# A nanobody against a Thermofilum cyclophilin-like protein

The starting design is a nanobody that meets its target with all three CDR loops and part of its framework. The target is a cyclophilin TM1367-like domain-containing protein from Thermofilum, possibly a single domain of it. All structures and binding effects described here are inferred by computation, not observed.

Target sequence: MRSESPTGMRAARDEALLYVEYKGSKLAVARIRREVIPFNFDELVKIRSTITRVSKRGGLLLFQVPASLRHEHSLYRSFQPGDVLVAYQLGCLAILTEPLVPEGIELFKAGEVVEGFENLSRLQPGDTVKLRVATGEAVE

Starting nanobody: QVQLQESGGGLVQAGGSLRLSCAASGNSISNYNMGWYRQAPGKEREFVAGINNGITNYADSVKGRFTISRDNAKNTVYLQMNSLKPEDTAVYYCAAVDLEDIKFYWGQGTQVTVSS

Structure prediction before any mutation:
Amino acid sequence: MRSESPTGMRAARDEALLYVEYKGSKLAVARIRREVIPFNFDELVKIRSTITRVSKRGGLLLFQVPASLRHEHSLYRSFQPGDVLVAYQLGCLAILTEPLVPEGIELFKAGEVVEGFENLSRLQPGDTVKLRVATGEAVE
Amino acid sequence: QVQLQESGGGLVQAGGSLRLSCAASGNSISNYNMGWYRQAPGKEREFVAGINNGITNYADSVKGRFTISRDNAKNTVYLQMNSLKPEDTAVYYCAAVDLEDIKFYWGQGTQVTVSS
């Protein structure tokens, strides 16, 4: 049987895992999917790893990423805690941690946190995290 | 608090080019995600281009024709607009977005008019 460790989880080529690492430890893991963000998925995978500072507005934690993000055509407009979002105008990925979605930022759902959501409350504005984006060699 | 002043707008024929400038004062643009937005009469303000930590992104309607850049030493952001079309006619606004609390600061705008 597979190990209990989440490090053994592998995403398909149309999925990626986003690891949020804080002070050298895995804080949370999220899943993003090509079918949800077809215009941004490949650019996010190309990041591989980046160090970024946390920003916060309302219930959003925001992470500037070194990717040229684009508008998605999704009509999905209802967000809830645990959602991973693209804020393309700001060049950020975001995670909604509280049900307070700020106005004035155009958001597109990219996926959801699958592990460690409760740990994200440890992050404060100005904290530094490492983001890692990994795809697996998944059996199709 | 950062203040922004756009310049370089005007009347230009379709197919022509313009270069917009956004001079910032009161704070360094290196502390902000910088961008250009535009608003045509009767329409909502729409995103045009952004430059965030050296990474650029563009609205689909301008990609390949417009180029955003910045010069931190001059505390200035630019929008080079090539192959202009009548549908590019709008008031163009510079925006600075505070990296800490995602608060927007806007310039006064500069009119760009593209004639046929």

Numbering is sequential along each chain, with no antibody scheme applied.

In the middle of the site, the backbone of target Leu90 forms hydrogen bonds with binder Asn33 and Asn52, while binder Val97 rests against the leucine. Asn33 also bonds to target Gln64. In CDR3, Leu99 and Ile102 make backbone hydrogen bonds to target Ser55 and Arg57, respectively. In CDR2, Ile55 lies along target Pro66, Ala67 and Ser68, and the backbone of Thr56 bonds to that serine. From the framework, Phe47 covers target Tyr88 and Gln89, while Asp60 forms a salt bridge with target Arg70, close to the like charge of binder Lys63.

Each step mutates the binder and is compared with the parent, the best design so far.

## The CDR3 loop

Step 1. What happens when Asp101Thr removes a negative charge from CDR3?

Result: The mutation is predicted to be tolerated, with no clear change, and the parent stays. Both side chains only graze target Lys56 and Arg57, suggesting that the aspartate gains little from these nearby positive charges.

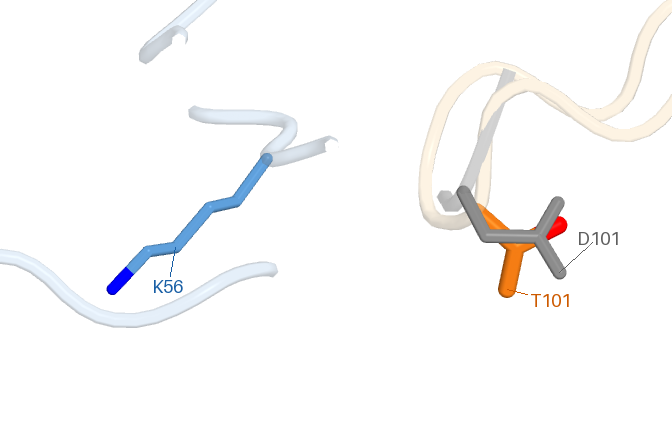
Asp101Thr beside target Lys56, with the old side chain in gray, the new one in orange and the target in blue. Here and below, any dashes link polar atoms that lie close in one sampled model; the text follows the consensus of the predictions, so the two can differ.

Step 2. How does Leu99Met, an exchange of one hydrophobic side chain for another, affect binding?

Result: It is predicted to strengthen binding greatly, and the variant becomes the parent. Both residues make the same backbone hydrogen bond to target Ser55, so the contacts do not explain the gain. Unbranched, flexible methionine may simply settle more easily against this surface.

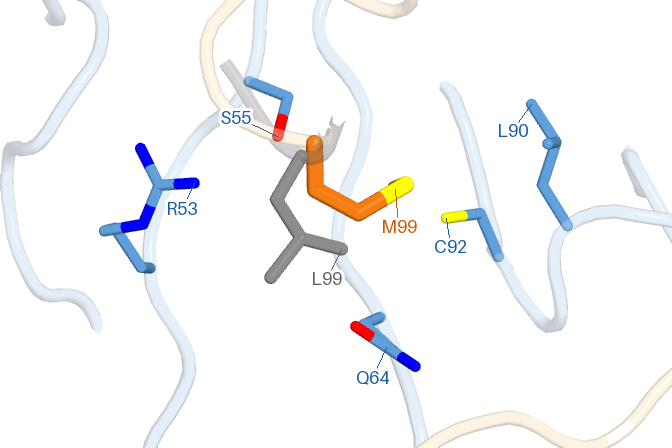
Leu99Met among target Arg53, Ser55, Gln64, Leu90 and Cys92.

## CDR2 and the end of CDR3

Step 3. What does Asn53Arg/Asn57Ser/Phe104Arg do by adding a positive charge to each of these loops?

Result: The predicted effect is strongly negative. In the parent, Asn53 brushes target Gln64; Asn57 skims target Ser68, Leu69 and Tyr88; and Phe104 lightly meets target Arg57, Leu90 and Gly104. The variant cannot be placed reliably on the target. Repulsion between the new Arg104 and target Arg57 is plausible, but any of the mutations could be responsible.

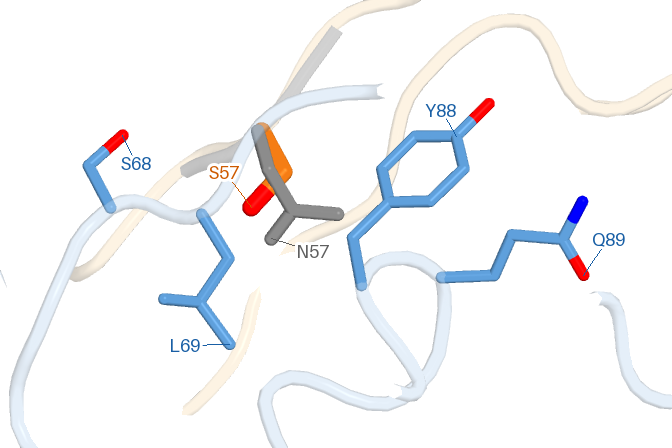
Asn57Ser, laid onto the earlier design's pose, near target Ser68, Leu69, Tyr88 and Gln89.

Step 4. What about Asn57Asp alone, which keeps the shape but changes the charge?

Result: It brings a large predicted loss. The light contacts with target Ser68, Leu69 and Tyr88 give way to an uncertain binding arrangement. Asparagine's side chain can donate hydrogen bonds and aspartate's cannot, which may matter near the target's backbone carbonyls.

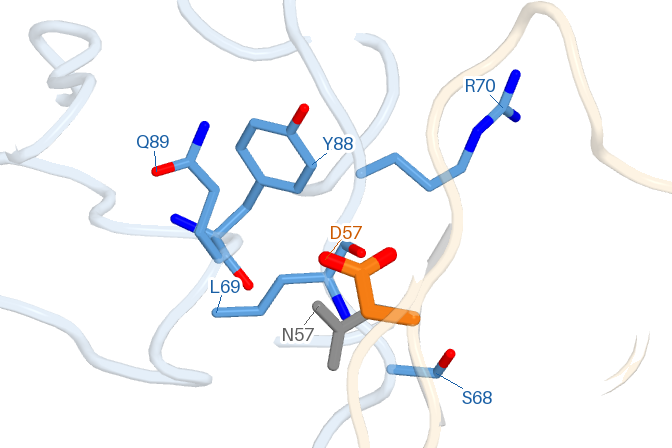
Asn57Asp, overlaid on the earlier pose, with target Ser68, Leu69, Arg70, Tyr88 and Gln89.

Step 5. How does Phe104Leu fare, trading a ring for a smaller hydrophobic group?

Result: It is predicted to be severely damaging, and no dependable complex emerges. The slight contacts of Phe104 with target Arg57, Leu90 and Gly104 hardly account for this. Perhaps the ring helps hold CDR3 in shape.

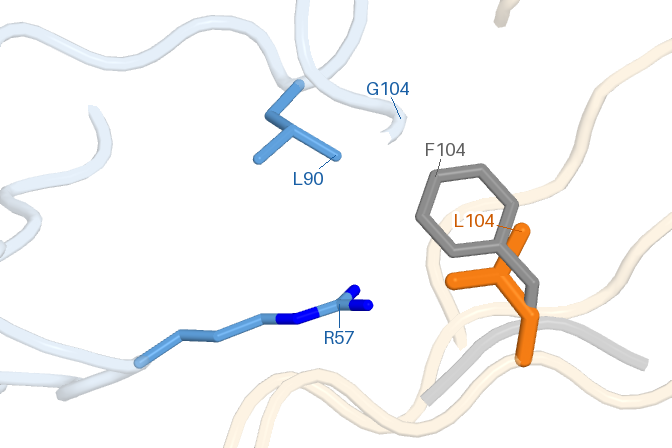
Phe104Leu beside target Arg57, Leu90 and Gly104.

Step 6. What follows from combining Asn57Asp/Met99Asn/Phe104Ile?

Result: The combination is expected to hurt badly. Its placement is too uncertain to say whether the backbone bond from binder position 99 to target Ser55 survives. Asn57Asp could suffice to explain the loss, so we learn little about its companions.

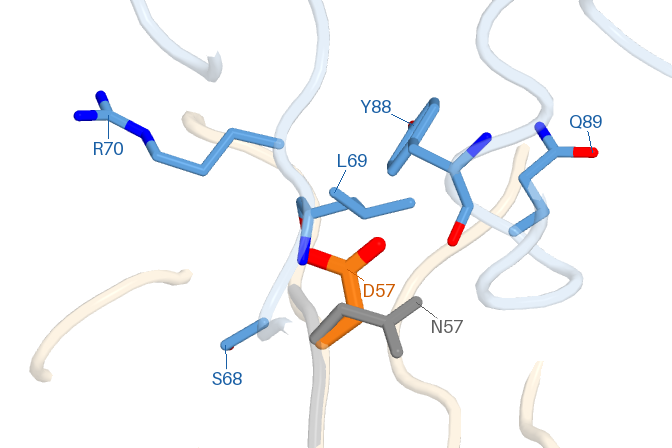
Asn57Asp from this combination, laid onto the earlier pose, near target Ser68, Leu69, Arg70 and Tyr88.

Step 7. What if Phe104Gln puts a polar side chain near target Arg57?

Result: Binding is predicted to weaken sharply, and the nanobody has no well-defined position. Glutamine could in principle accept a hydrogen bond from arginine, yet it replaces phenylalanine no more successfully than leucine does. This suggests that the ring's size or flatness matters.

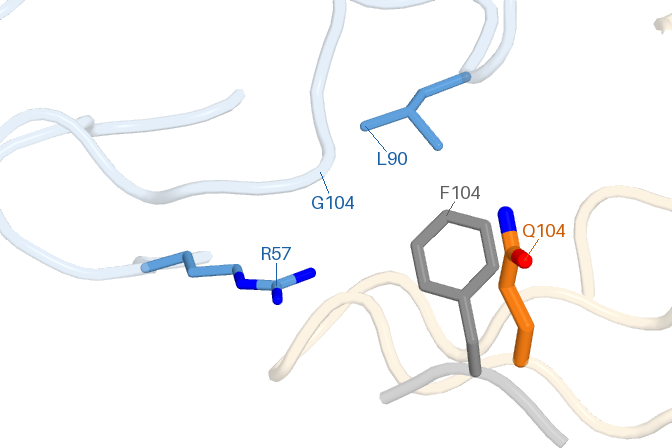
Phe104Gln with target Arg57, Leu90 and Gly104.

Step 8. What is the effect of removing a CDR2 side chain with Asn53Gly?

Result: The predicted effect is neutral, and the parent is retained. Asn53 has only a glancing contact with target Gln64, and glycine has no lasting contact at all, so the amide appears dispensable.

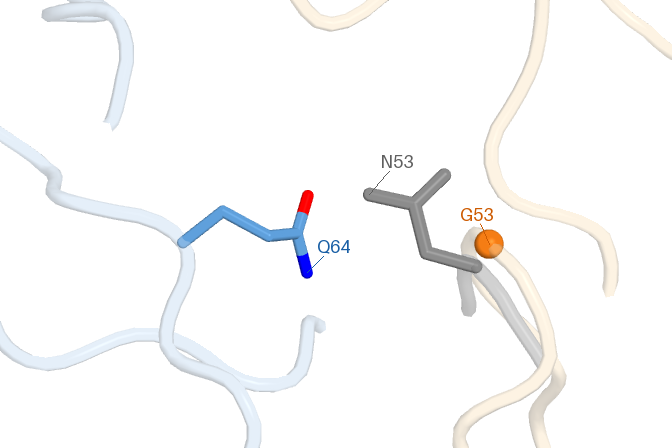
Asn53Gly near target Gln64.

## The surface around target Arg57, Gln64 and Leu90

Step 9. What does Ile102Val do by shortening a CDR3 side chain by one carbon?

Result: It is predicted to be advantageous, and Val102 joins Met99 in the parent. Isoleucine lies against target Arg57, Leu62 and Ile105, whereas valine keeps only the packing and backbone hydrogen bond with Arg57. Lost contacts do not explain a gain, though the smaller residue may let the loop sit more comfortably.

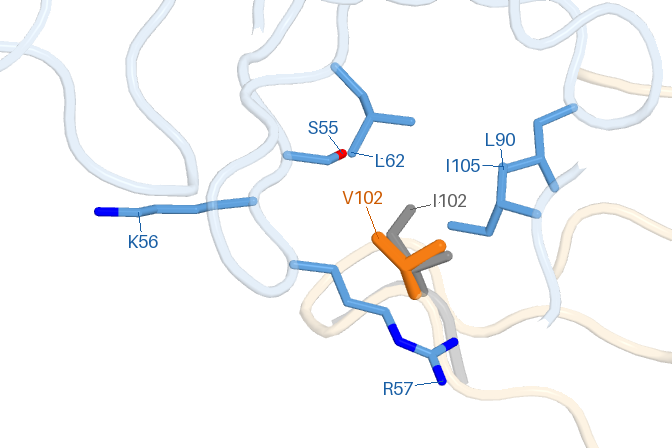
Ile102Val among target Ser55, Lys56, Arg57, Leu62, Leu90 and Ile105.

Step 10. How does the interface respond to Asn53His/Ile55Leu/Phe104Met?

Result: There is a large predicted loss. His53 gains a hydrogen bond to target Gln64, and binder Val102 reaches target Leu62. However, Leu55 keeps target Pro66 and Ala67 while losing Ser68, Met104 makes no persistent contact, and binder Asn52 loses the packing against target Leu90 that it has in the parent. Removing the Phe104 ring is a likely contributor, although it is not isolated here.

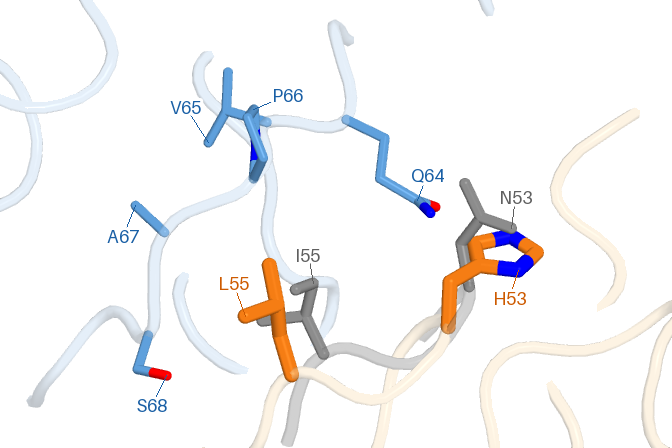
Ile55Leu and Asn53His along target Gln64, Val65, Pro66, Ala67 and Ser68.

Step 11. What happens when Val97Ile adds a carbon in CDR3?

Result: It is predicted to be tolerated without benefit, so Val97 stays. Valine nestles against target Leu90, while the larger isoleucine only brushes it. Extra hydrophobic bulk does not necessarily make a closer fit.

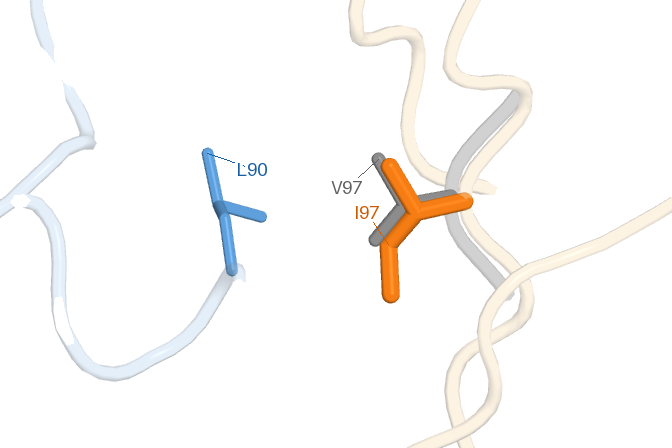
Val97Ile beside target Leu90.

## CDR2 and CDR3 around the centre of the site

Step 12. What should we expect from Asn52Val/Met99Lys/Phe104Leu?

Result: The predicted effect is strongly negative. The parent has Asn52 against target Leu90 and Met99 bonded to target Ser55, but the variant gives no trustworthy geometry to compare. Phe104Leu is already harmful alone in the predictions, which obscures the other two mutations.

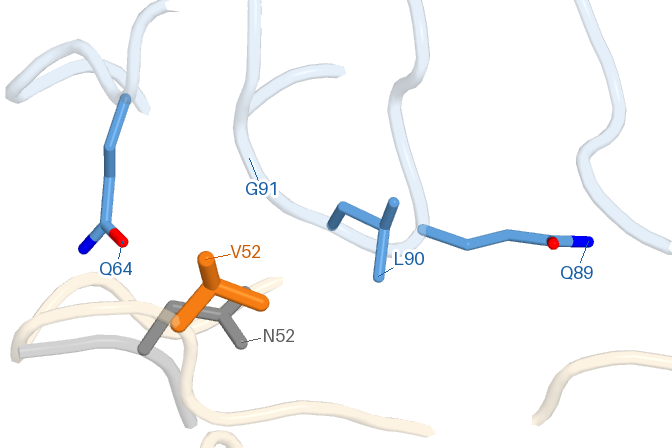
Asn52Val, superimposed on the earlier pose, with target Gln64, Gln89, Leu90 and Gly91.

Step 13. How does Asn52Val/Asn53Leu/Asp101Glu fare, with a more hydrophobic CDR2 and a longer acid in CDR3?

Result: It is predicted to weaken binding greatly. Val52 keeps contact with target Leu90 and adds Gly91, Leu53 lies against target Gln64 and Val65, and Glu101 loses the faint contacts with target Lys56 and Arg57. Binder Met99, Val102 and Phe104 also gain packing, against target Gln64, Leu62 and Leu90, respectively. These mostly richer contacts leave the loss unexplained, although replacing two asparagines might strain the CDR2 turn.

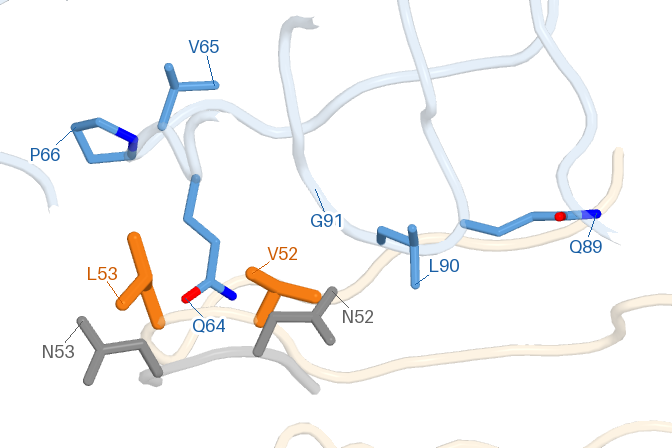
Asn52Val and Asn53Leu near target Gln64, Val65, Pro66, Gln89, Leu90 and Gly91.

Step 14. What comes of Asn52Leu/Asp101Gly/Phe104Leu?

Result: It is expected to hurt severely. The complex is too poorly defined to show whether Leu52 inherits the contact with target Leu90. Glycine may loosen CDR3, but Phe104Leu again offers a sufficient explanation.

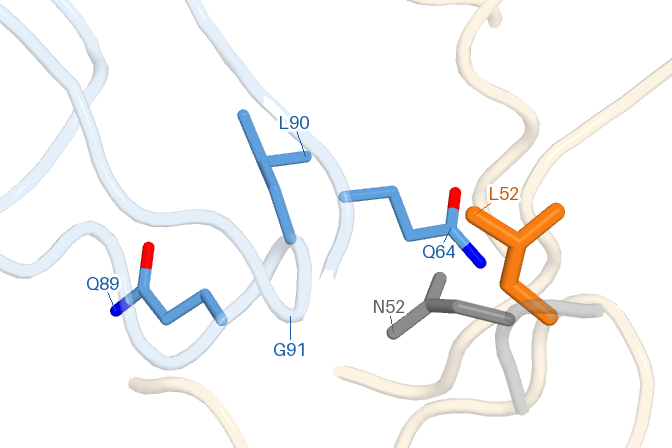
Asn52Leu, laid onto the earlier pose, beside target Gln64, Gln89, Leu90 and Gly91.

Step 15. What if the mutations all fall in CDR2, as in Asn52Ile/Ile55Val/Asn57Gln?

Result: The set is predicted to be very damaging. In the parent, Asn52 rests on target Leu90, Ile55 covers target Pro66 through Ser68, and Asn57 now bonds to the backbone of target Tyr88. The variant has no reliable placement. Longer glutamine might misalign that bond, but the three effects cannot be separated.

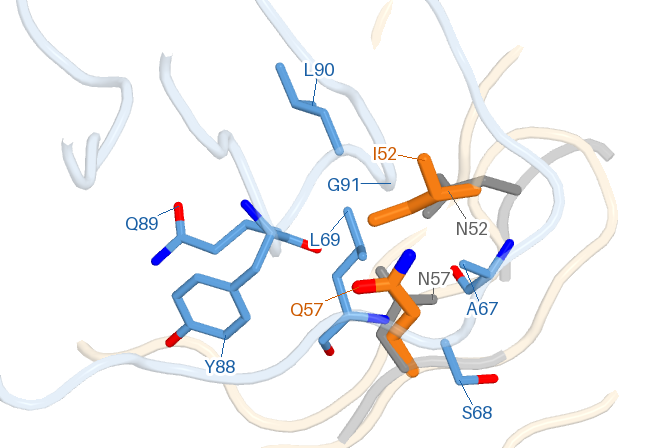
Asn57Gln and Asn52Ile, overlaid on the earlier pose, with target Ala67 through Leu69 and Tyr88 through Gly91.

Step 16. How does Asn52Gly/Tyr58Met/Glu100Ile, which alters both loops, affect binding?

Result: It brings a predicted gain and becomes the parent. Gly52 gives up the packing against target Leu90 and just reaches Gln64. Met58 grazes target Tyr88, whereas tyrosine has no stable contact. Glu100 only skims target Lys56 and Pro125, but Ile100 forms a backbone-to-backbone hydrogen bond with Lys56. Isoleucine's preference for an extended backbone may encourage pairing with this target strand, though no single mutation can take the credit.

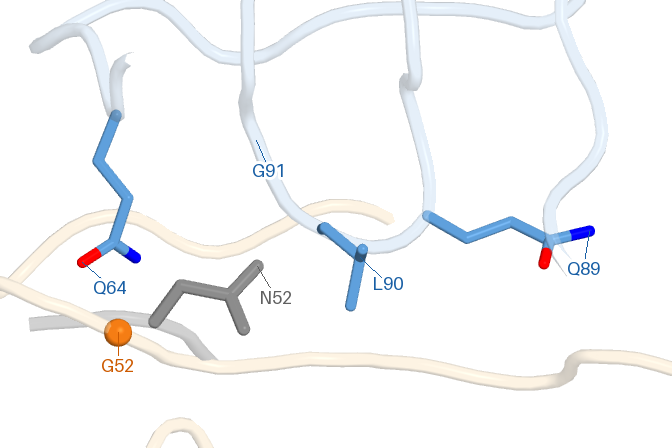
Asn52Gly near target Gln64, Gln89, Leu90 and Gly91.

## The whole interface

The best design carries Asn52Gly/Tyr58Met/Leu99Met/Glu100Ile/Ile102Val. It is predicted to bind far better than the start, and its interface is modelled with confidence.

Final nanobody: QVQLQESGGGLVQAGGSLRLSCAASGNSISNYNMGWYRQAPGKEREFVAGIGNGITNMADSVKGRFTISRDNAKNTVYLQMNSLKPEDTAVYYCAAVDMIDVKFYWGQGTQVTVSS

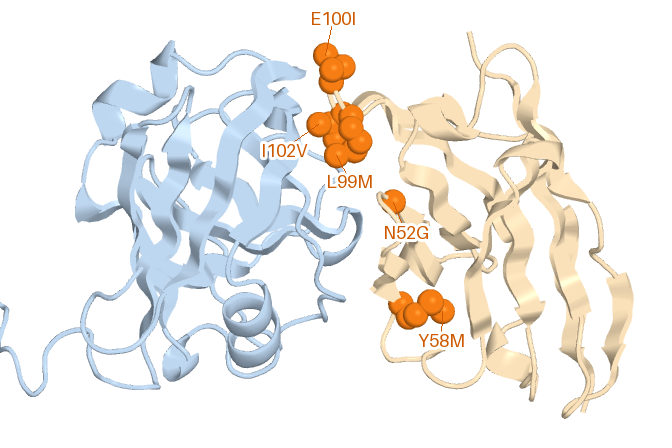
The final complex, with the target in pale blue, the binder in pale orange and the side chains that differ from the start as orange spheres.

The predictions favor a CDR3 whose backbone bonds along target Ser55, Lys56 and Arg57 through binder Met99, Ile100 and Val102. Single mutations support flexible methionine at 99, which in this design also lies against target Gln64, and compact valine at 102. Ile100, Gly52 and Met58 are supported only as a group.

Around target Leu90, the favored design keeps small, hydrophobic Val97 and aromatic Phe104. In CDR2 it keeps the neutral amide of Asn57, now bonded to the backbone of target Leu69, and hydrophobic Ile55 against the target's Pro66 loop. The hydrogen bonds of binder Asn33 and Thr56, the packing of Phe47 and the salt bridge of Asp60 all persist, though no step tests them.

Binder positions 53 and 101 each accept the one substitution tried alone. The predictions argue against an acid at 57, against losing the ring at 104 and, less certainly, against branched hydrophobic residues at 52, which appear only in combinations. They also caution against treating light contacts as expendable or added packing as a sure gain.